Varying a minibinder against an Actinomycetes Fe-S metabolism associated domain

The surface this binder covers is a mostly helical patch with a short stretch of loop, where acidic side chains mix with nonpolar ones. It belongs to an Fe-S metabolism associated domain-containing protein from Actinomycetes, and the sequence used may be just one domain of that protein. All structures and binding outcomes here are computed predictions, and none comes from an experiment.

Target sequence: MPPDAPGPVRAVLAEFDALPPADRVTMLIEYGDDLPALPARYADPPASMERVTECQSPVYLAVTPSRERPGGVDLFVSAPPQAPVTRGFAGLLRELTEQLDATQVAALPLDLPDYLGLDGAISPLRLRAMSGLLARVTRAAAALAD

Starting binder, 77 residues: QPSKKKRRRLKSEIKRLIKLLKEVAREAAELDEKMKKARKGKTGSEDREDFHGKRNVLRRAFRVLVKMIKKLLKKLQ

The predicted pose of the binder on its target:
Amino acid sequence: MPPDAPGPVRAVLAEFDALPPADRVTMLIEYGDDLPALPARYADPPASMERVTECQSPVYLAVTPSRERPGGVDLFVSAPPQAPVTRGFAGLLRELTEQLDATQVAALPLDLPDYLGLDGAISPLRLRAMSGLLARVTRAAAALAD
Amino acid sequence: QPSKKKRRRLKSEIKRLIKLLKEVAREAAELDEKMKKARKGKTGSEDREDFHGKRNVLRRAFRVLVKMIKKLLKKLQ
Repeated sequence: MPPDAPGPVRAVLAEFDALPPADRVTMLIEYGDDLPALPARYADPPASMERVTECQSPVYLAVTPSRERPGGVDLFVSAPPQAPVTRGFAGLLRELTEQLDATQVAALPLDLPDYLGLDGAISPLRLRAMSGLLARVTRAAAALAD
Repeated sequence: QPSKKKRRRLKSEIKRLIKLLKEVAREAAELDEKMKKARKGKTGSEDREDFHGKRNVLRRAFRVLVKMIKKLLKKLQ
């Protein structure tokens, strides 16, 4: 458990901890199935969003100040169904951003993927891609928190 | 084809998951009833937000359990 993790992070980690390691990937993929459709301004991700180059698949993100939650951020992700682990982690991060302010998002530990207990079920390359996605989200949130 | 011992172990695990699925479904039904009562009576906005968060967690848990059961059923074939 990361030290001083906020309640929403603790709740997500508890969900994964309650599952056998072989089924944690299933839970992660379910987060990806809950990823919402992008708004019209992001209809062309290469033109309007940041490419996550750590991912071999075409994954894009945008982080903006939240209009509905003062001090919060909105995370938008385009991730193909052919990359379900990365898409799943993006969905998980998106749900966390809905429950955290920008400072809390910026403070998310970059080794958060390790705490999901997925080692042995997914490749180290995929874990590194998840960390790269997270690093981009935390950096964008830190810029917005200033 | 799995061995006779492996088939018994798979069936036992499937029964356990079905029991959990029934518990999740019951909790979701109880939450739906609480949400109906909260709409009729004026309750604080914090209670309504708690209901939505809990409903999402239960819905996701239900879908995961269904997928886990399907995966194990395929191993029996």

Each variant is made from the baseline, the best design so far, and compared with it. Replacements are always in the binder. The first baseline is the starting design, which has no reliable predicted placement on the target.

The first variant combines R60H and R63E in the binder's second helix, where neither arginine has contacts that can yet be assigned. Judged against the baseline, its predicted hold on the target is looser. It also lacks a reliable placement, so contacts cannot explain the result, though losing positive charge may be costly against an acidic surface.

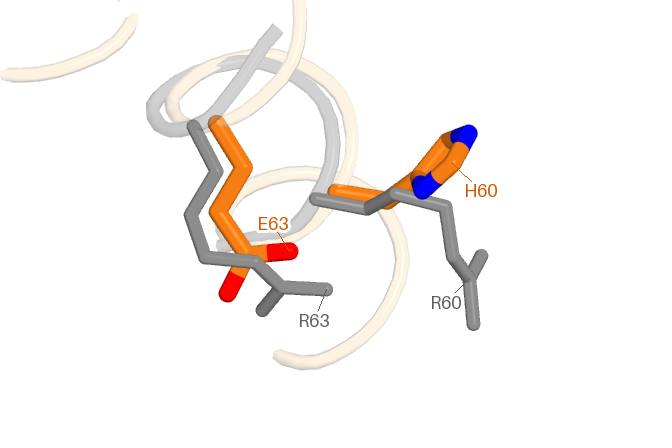
R60H and R63E, with the old binder laid onto the new pose and no target residue near enough to draw; close-ups show old side chains in gray, new ones in orange and target residues in blue. Dashes in these pictures mark polar contacts in a single prediction; the text follows the consensus of the predictions, so the two can differ.

V64N and K71T replace a small nonpolar residue and a lysine on the same helix, both without known partners. The pair presumably makes the binder inferior to the baseline. Its position on the target remains uncertain, leaving no structural explanation.

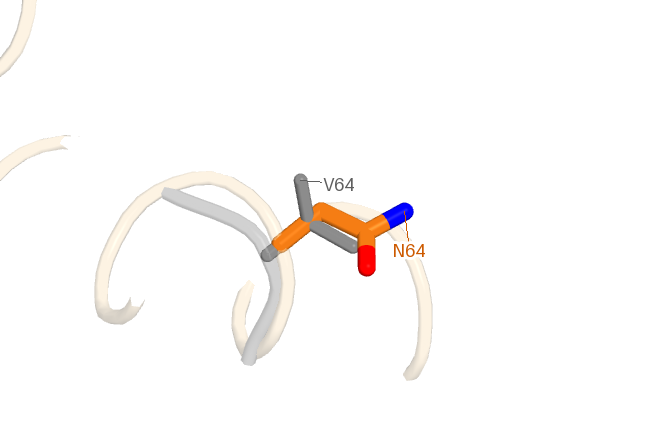
V64N, with the old binder laid onto the new pose and no target residue within drawing range.

R59Q and R63A exchange two second-helix arginines, again without assignable contacts, for neutral residues. Predicted affinity goes down. No trustworthy pose emerges, and the loss of positive charge is only a possible cause.

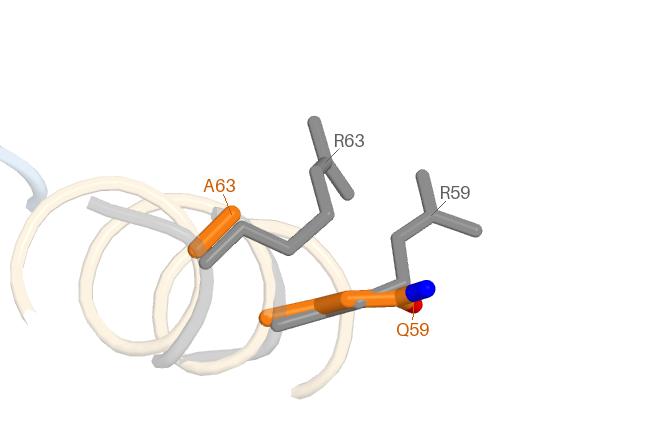
R63A and R59Q, with the old binder laid onto the new pose and no target residue close enough to show.

A61M and L72A lengthen one nonpolar side chain on the second helix and shorten another, neither with known contacts. Put simply, the binder is expected to stick more tightly, and this variant becomes the baseline. It has a credible pose, in which M61 rests against the target's M27 while A72 makes no lasting contact. A flexible methionine plausibly reaches nonpolar surface that alanine cannot, although the two replacements are not tested separately.

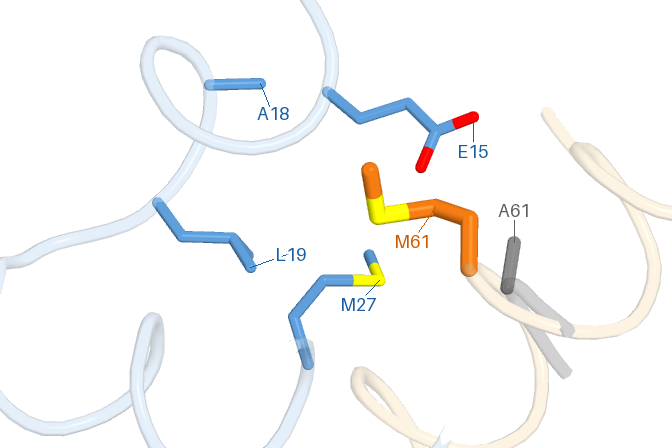
A61M with the target's E15, A18, L19 and M27.

The next variant carries M68F and K71Q. In the baseline, M68 lies against the target's L19, P20 and D23, and K71 forms a salt bridge to that same D23. Predicted binding moves sharply downward. The pose becomes unreliable. A rigid ring may fit poorly where methionine can bend, and glutamine gives up the charge pairing, so either could be responsible.

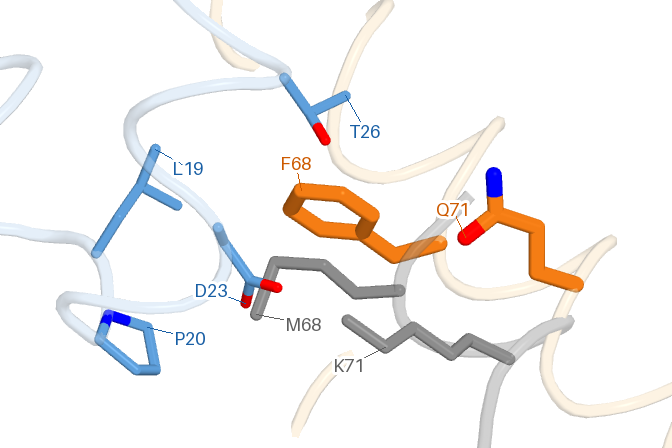
M68F and K71Q with the target's L19, P20, D23 and T26.

R60Y and V64R alter the middle of the contact face. R60 lies along the target's M27, E30 and Y31, hydrogen-bonds to Y31 and forms salt bridges with D34 and E95. V64 sits against the target's L19, T26 and M27. The variant's modelled hold is far looser than the baseline's, and it has no dependable placement. Tyrosine cannot form the salt bridges, and moving the arginine to position 64 probably crowds a largely nonpolar spot with a long, charged side chain.

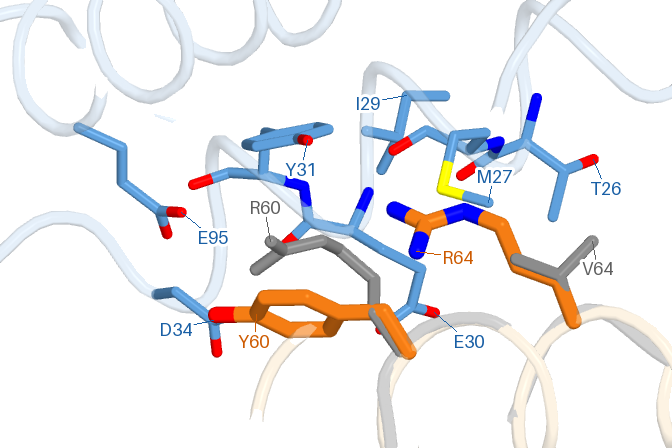
R60Y and V64R, laid onto the earlier design's pose, with target residues including T26, M27, E30, Y31, D34 and E95.

R63D reverses the charge of a residue that forms salt bridges with the target's E30 and D34. This presumably makes the binder far inferior to the baseline. The pose is no longer credible, and here a single replacement is responsible. Aspartate likely turns attraction into repulsion, which also fits the poorer predictions for the earlier variants lacking R63.

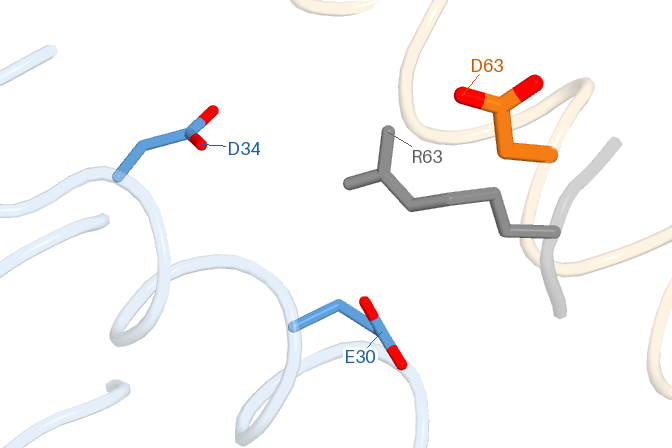
R63D with the target's E30 and D34.

R60K and M68T come next. R60 engages the target's M27, E30, Y31, D34 and E95, while M68 covers its L19, P20 and D23. Predicted affinity goes down steeply, and the binder's placement becomes uncertain. Lysine keeps the charge but lacks the broad guanidinium group that lets arginine bond to several partners at once. Threonine is shorter than methionine and less comfortable in a helix. Their shares of the loss cannot be separated.

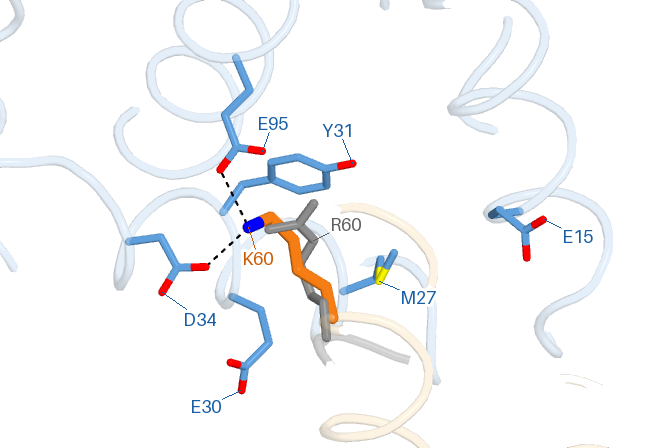
R60K with the target's E15, M27, E30, Y31, D34 and E95.

M61A and R63Q replace the methionine that touches the target's M27 and the arginine paired with its E30 and D34. In plain terms, the binder is predicted to stick much less tightly. No convincing pose remains. Losing both a nonpolar contact and the salt bridges is a likely reason, but the paired change does not establish the value of M61 alone.

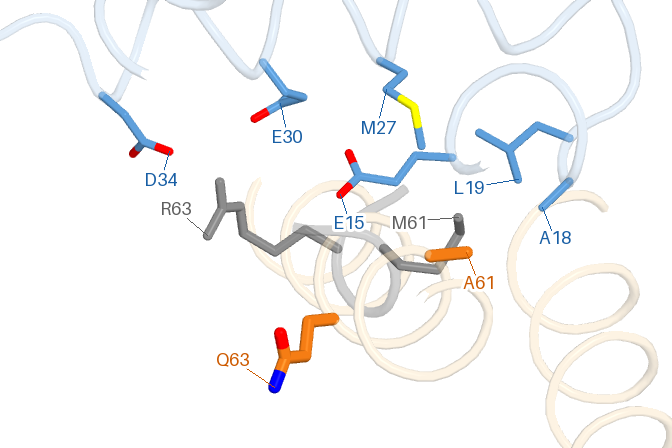
M61A and R63Q with the target's E15, A18, L19, M27, E30 and D34.

V57R replaces a second-helix valine that leans on the target's E15. The computed direction for binding is strongly upward, and the variant becomes the baseline. R57 still lies against E15, and it also reaches the target's A11 and hydrogen-bonds to its Q99. The longer side chain seems to span surface that valine leaves uncovered. Positive charge probably suits this acidic neighbourhood too, although no salt bridge is seen.

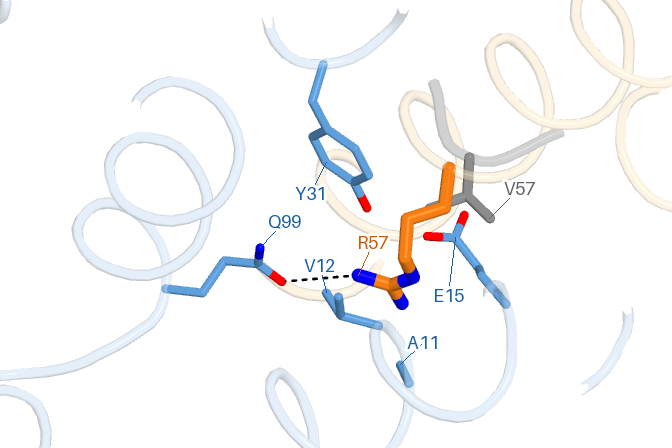
V57R with the target's A11, V12, E15, Y31 and Q99.

K67Y puts an aromatic ring in place of a lysine that forms a salt bridge with the target's E30. Against the baseline, the predicted hold is far looser. This one replacement leaves the binder without a reliable pose, suggesting that the position needs the charge pairing, has little room for a ring, or both.

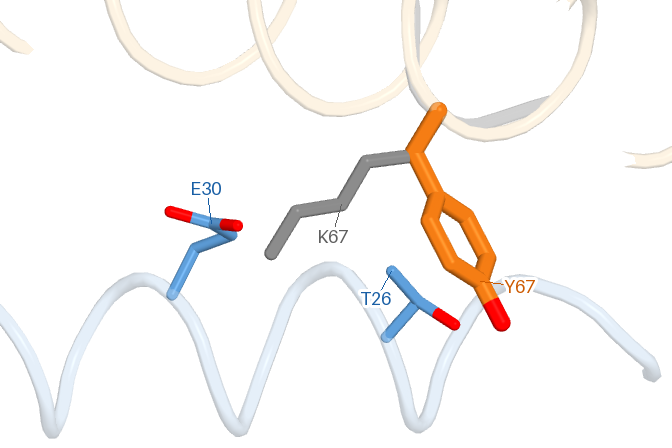
K67Y with the target's T26 and E30.

R57Y and M68Y introduce two tyrosines. R57 touches the target's A11 and E15 and bonds to Q99, and M68 meets its L19, P20 and D23. The resulting binder is presumably much inferior to the baseline, and it cannot be placed with confidence. This is another loss involving a ring at position 68, but removing the useful R57 could explain it equally well.

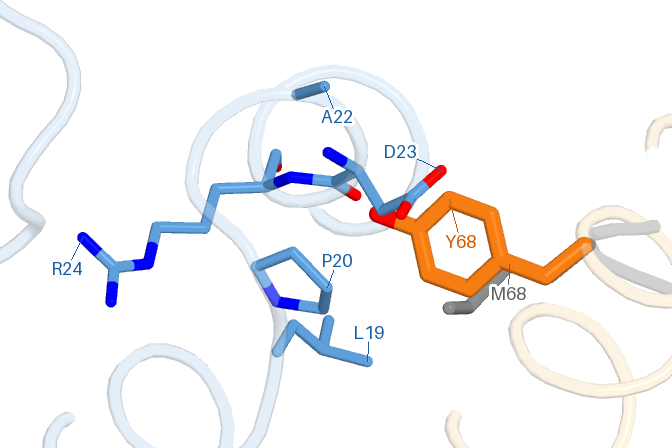
M68Y, laid onto the earlier design's pose, with the target's L19, P20, A22, D23 and R24.

L20H and M68L change both helices. L20, on the binder's first helix, has no persistent target contact, while M68 rests on the target's L19, P20 and D23. Predicted affinity goes up, and this variant is the new baseline. H20 now touches the target's A18, and L68 sits against its D23 and T26.

Other contacts shift as well. The binder's R60 gains a salt bridge to the target's E15, and R63 settles against E30. Meanwhile, the binder's V64 leaves the target's L19, K71 loses its bridge to D23, and the binder's E13 comes near D23, a like charge. The binder appears to reseat itself with a net benefit. Leucine may offer nonpolar bulk without a ring's rigidity, but neither replacement can be credited alone.

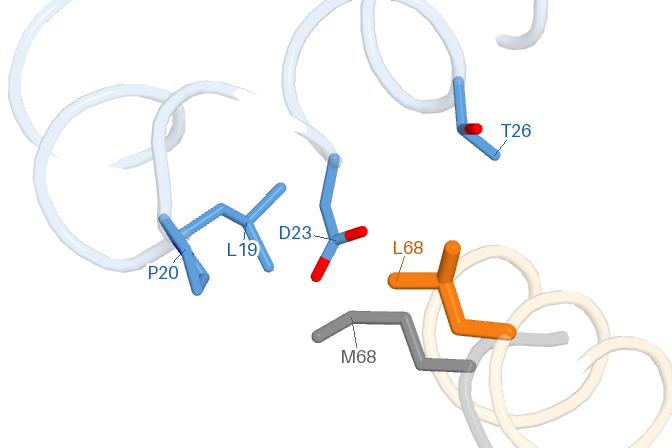
M68L with the target's L19, P20, D23 and T26.

S45A and E49N affect the early part of the second helix, where neither original residue keeps contact with the target. The binder is expected to stick about as tightly as before, so the baseline stays. A45 remains out of contact and N49 only grazes the target's E98 and Q99, probably too lightly to matter.

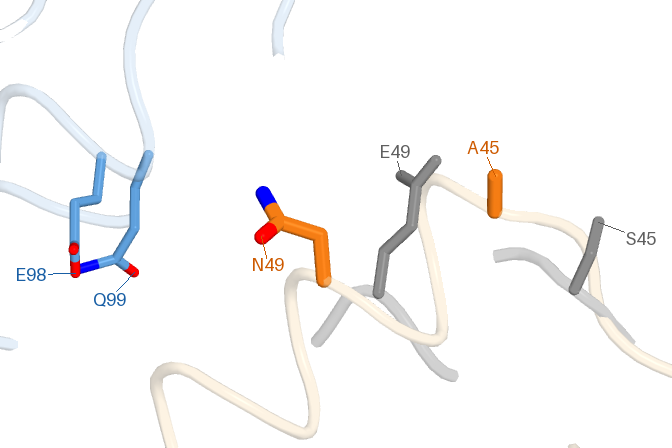
E49N and S45A with the target's E98 and Q99.

R16H replaces a first-helix arginine that rests on the target's P20. Predicted binding shows no clear move in either direction, and the baseline is retained. H16 makes no sustained contact, which suggests that touching P20 from here contributes little.

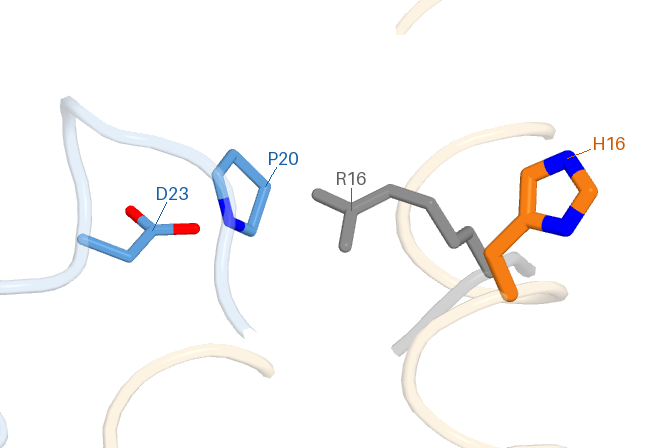
R16H with the target's P20 and D23.

K74E reverses a charge near the end of the second helix, at a residue with no regular target partner. The modelled hold is neither appreciably firmer nor looser, and the replacement is not kept. E74 also stays clear of the target. The contrast with R63D suggests that a charge matters mainly when it faces a partner.

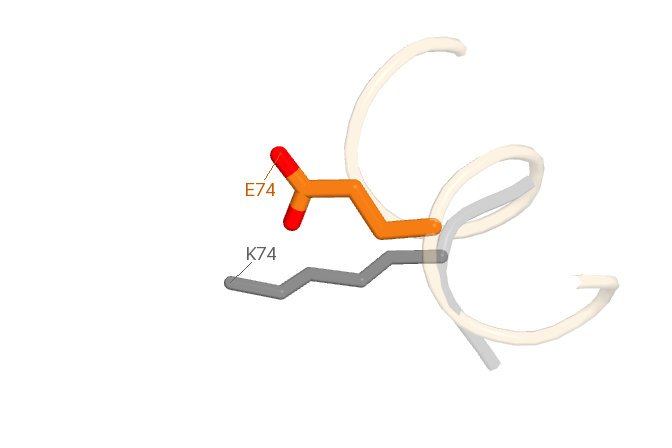
K74E, with no target residue near enough to draw.

The best design overall is the L20H and M68L variant, which also carries A61M, L72A and V57R. It is predicted to bind far better than the starting design and has a confidently modelled interface.

Final sequence: QPSKKKRRRLKSEIKRLIKHLKEVAREAAELDEKMKKARKGKTGSEDREDFHGKRNRLRRMFRVLVKLIKKALKKLQ

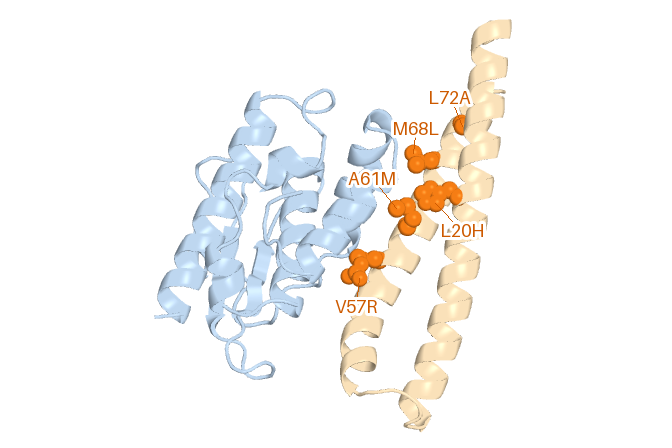
The whole final complex, with the target in pale blue, the binder in pale orange and side chains that differ from the start as orange spheres.

For this target, the predictions favor a helix that presents long, positively charged side chains beside a nonpolar strip. The binder's R57 reaches the target's A11, E15 and Q99. R60 pairs with its E15, D34 and E95 and hydrogen-bonds to Y31, R63 pairs with E30 and D34, and K67 with E30 and D33. Single replacements support the choices at 57, 63 and 67, whereas the case for R60 rests on its contacts and on paired changes.

The nonpolar strip is favored with aliphatic side chains, also on evidence from paired changes. The binder's M61 covers the target's E15, L19 and M27, V64 meets its T26, M27 and E30, and L68 lies on D23 and T26. H20 adds a first-helix contact with the target's A18, while binder positions 16, 45, 49 and 74 tolerate the replacements tried. The predictions argue against an acid at 63 and tyrosine at 67. More tentatively, they discourage replacing R60 even with lysine, shrinking M61, putting polar or charged residues at 64, and using threonine or an aromatic ring at 68.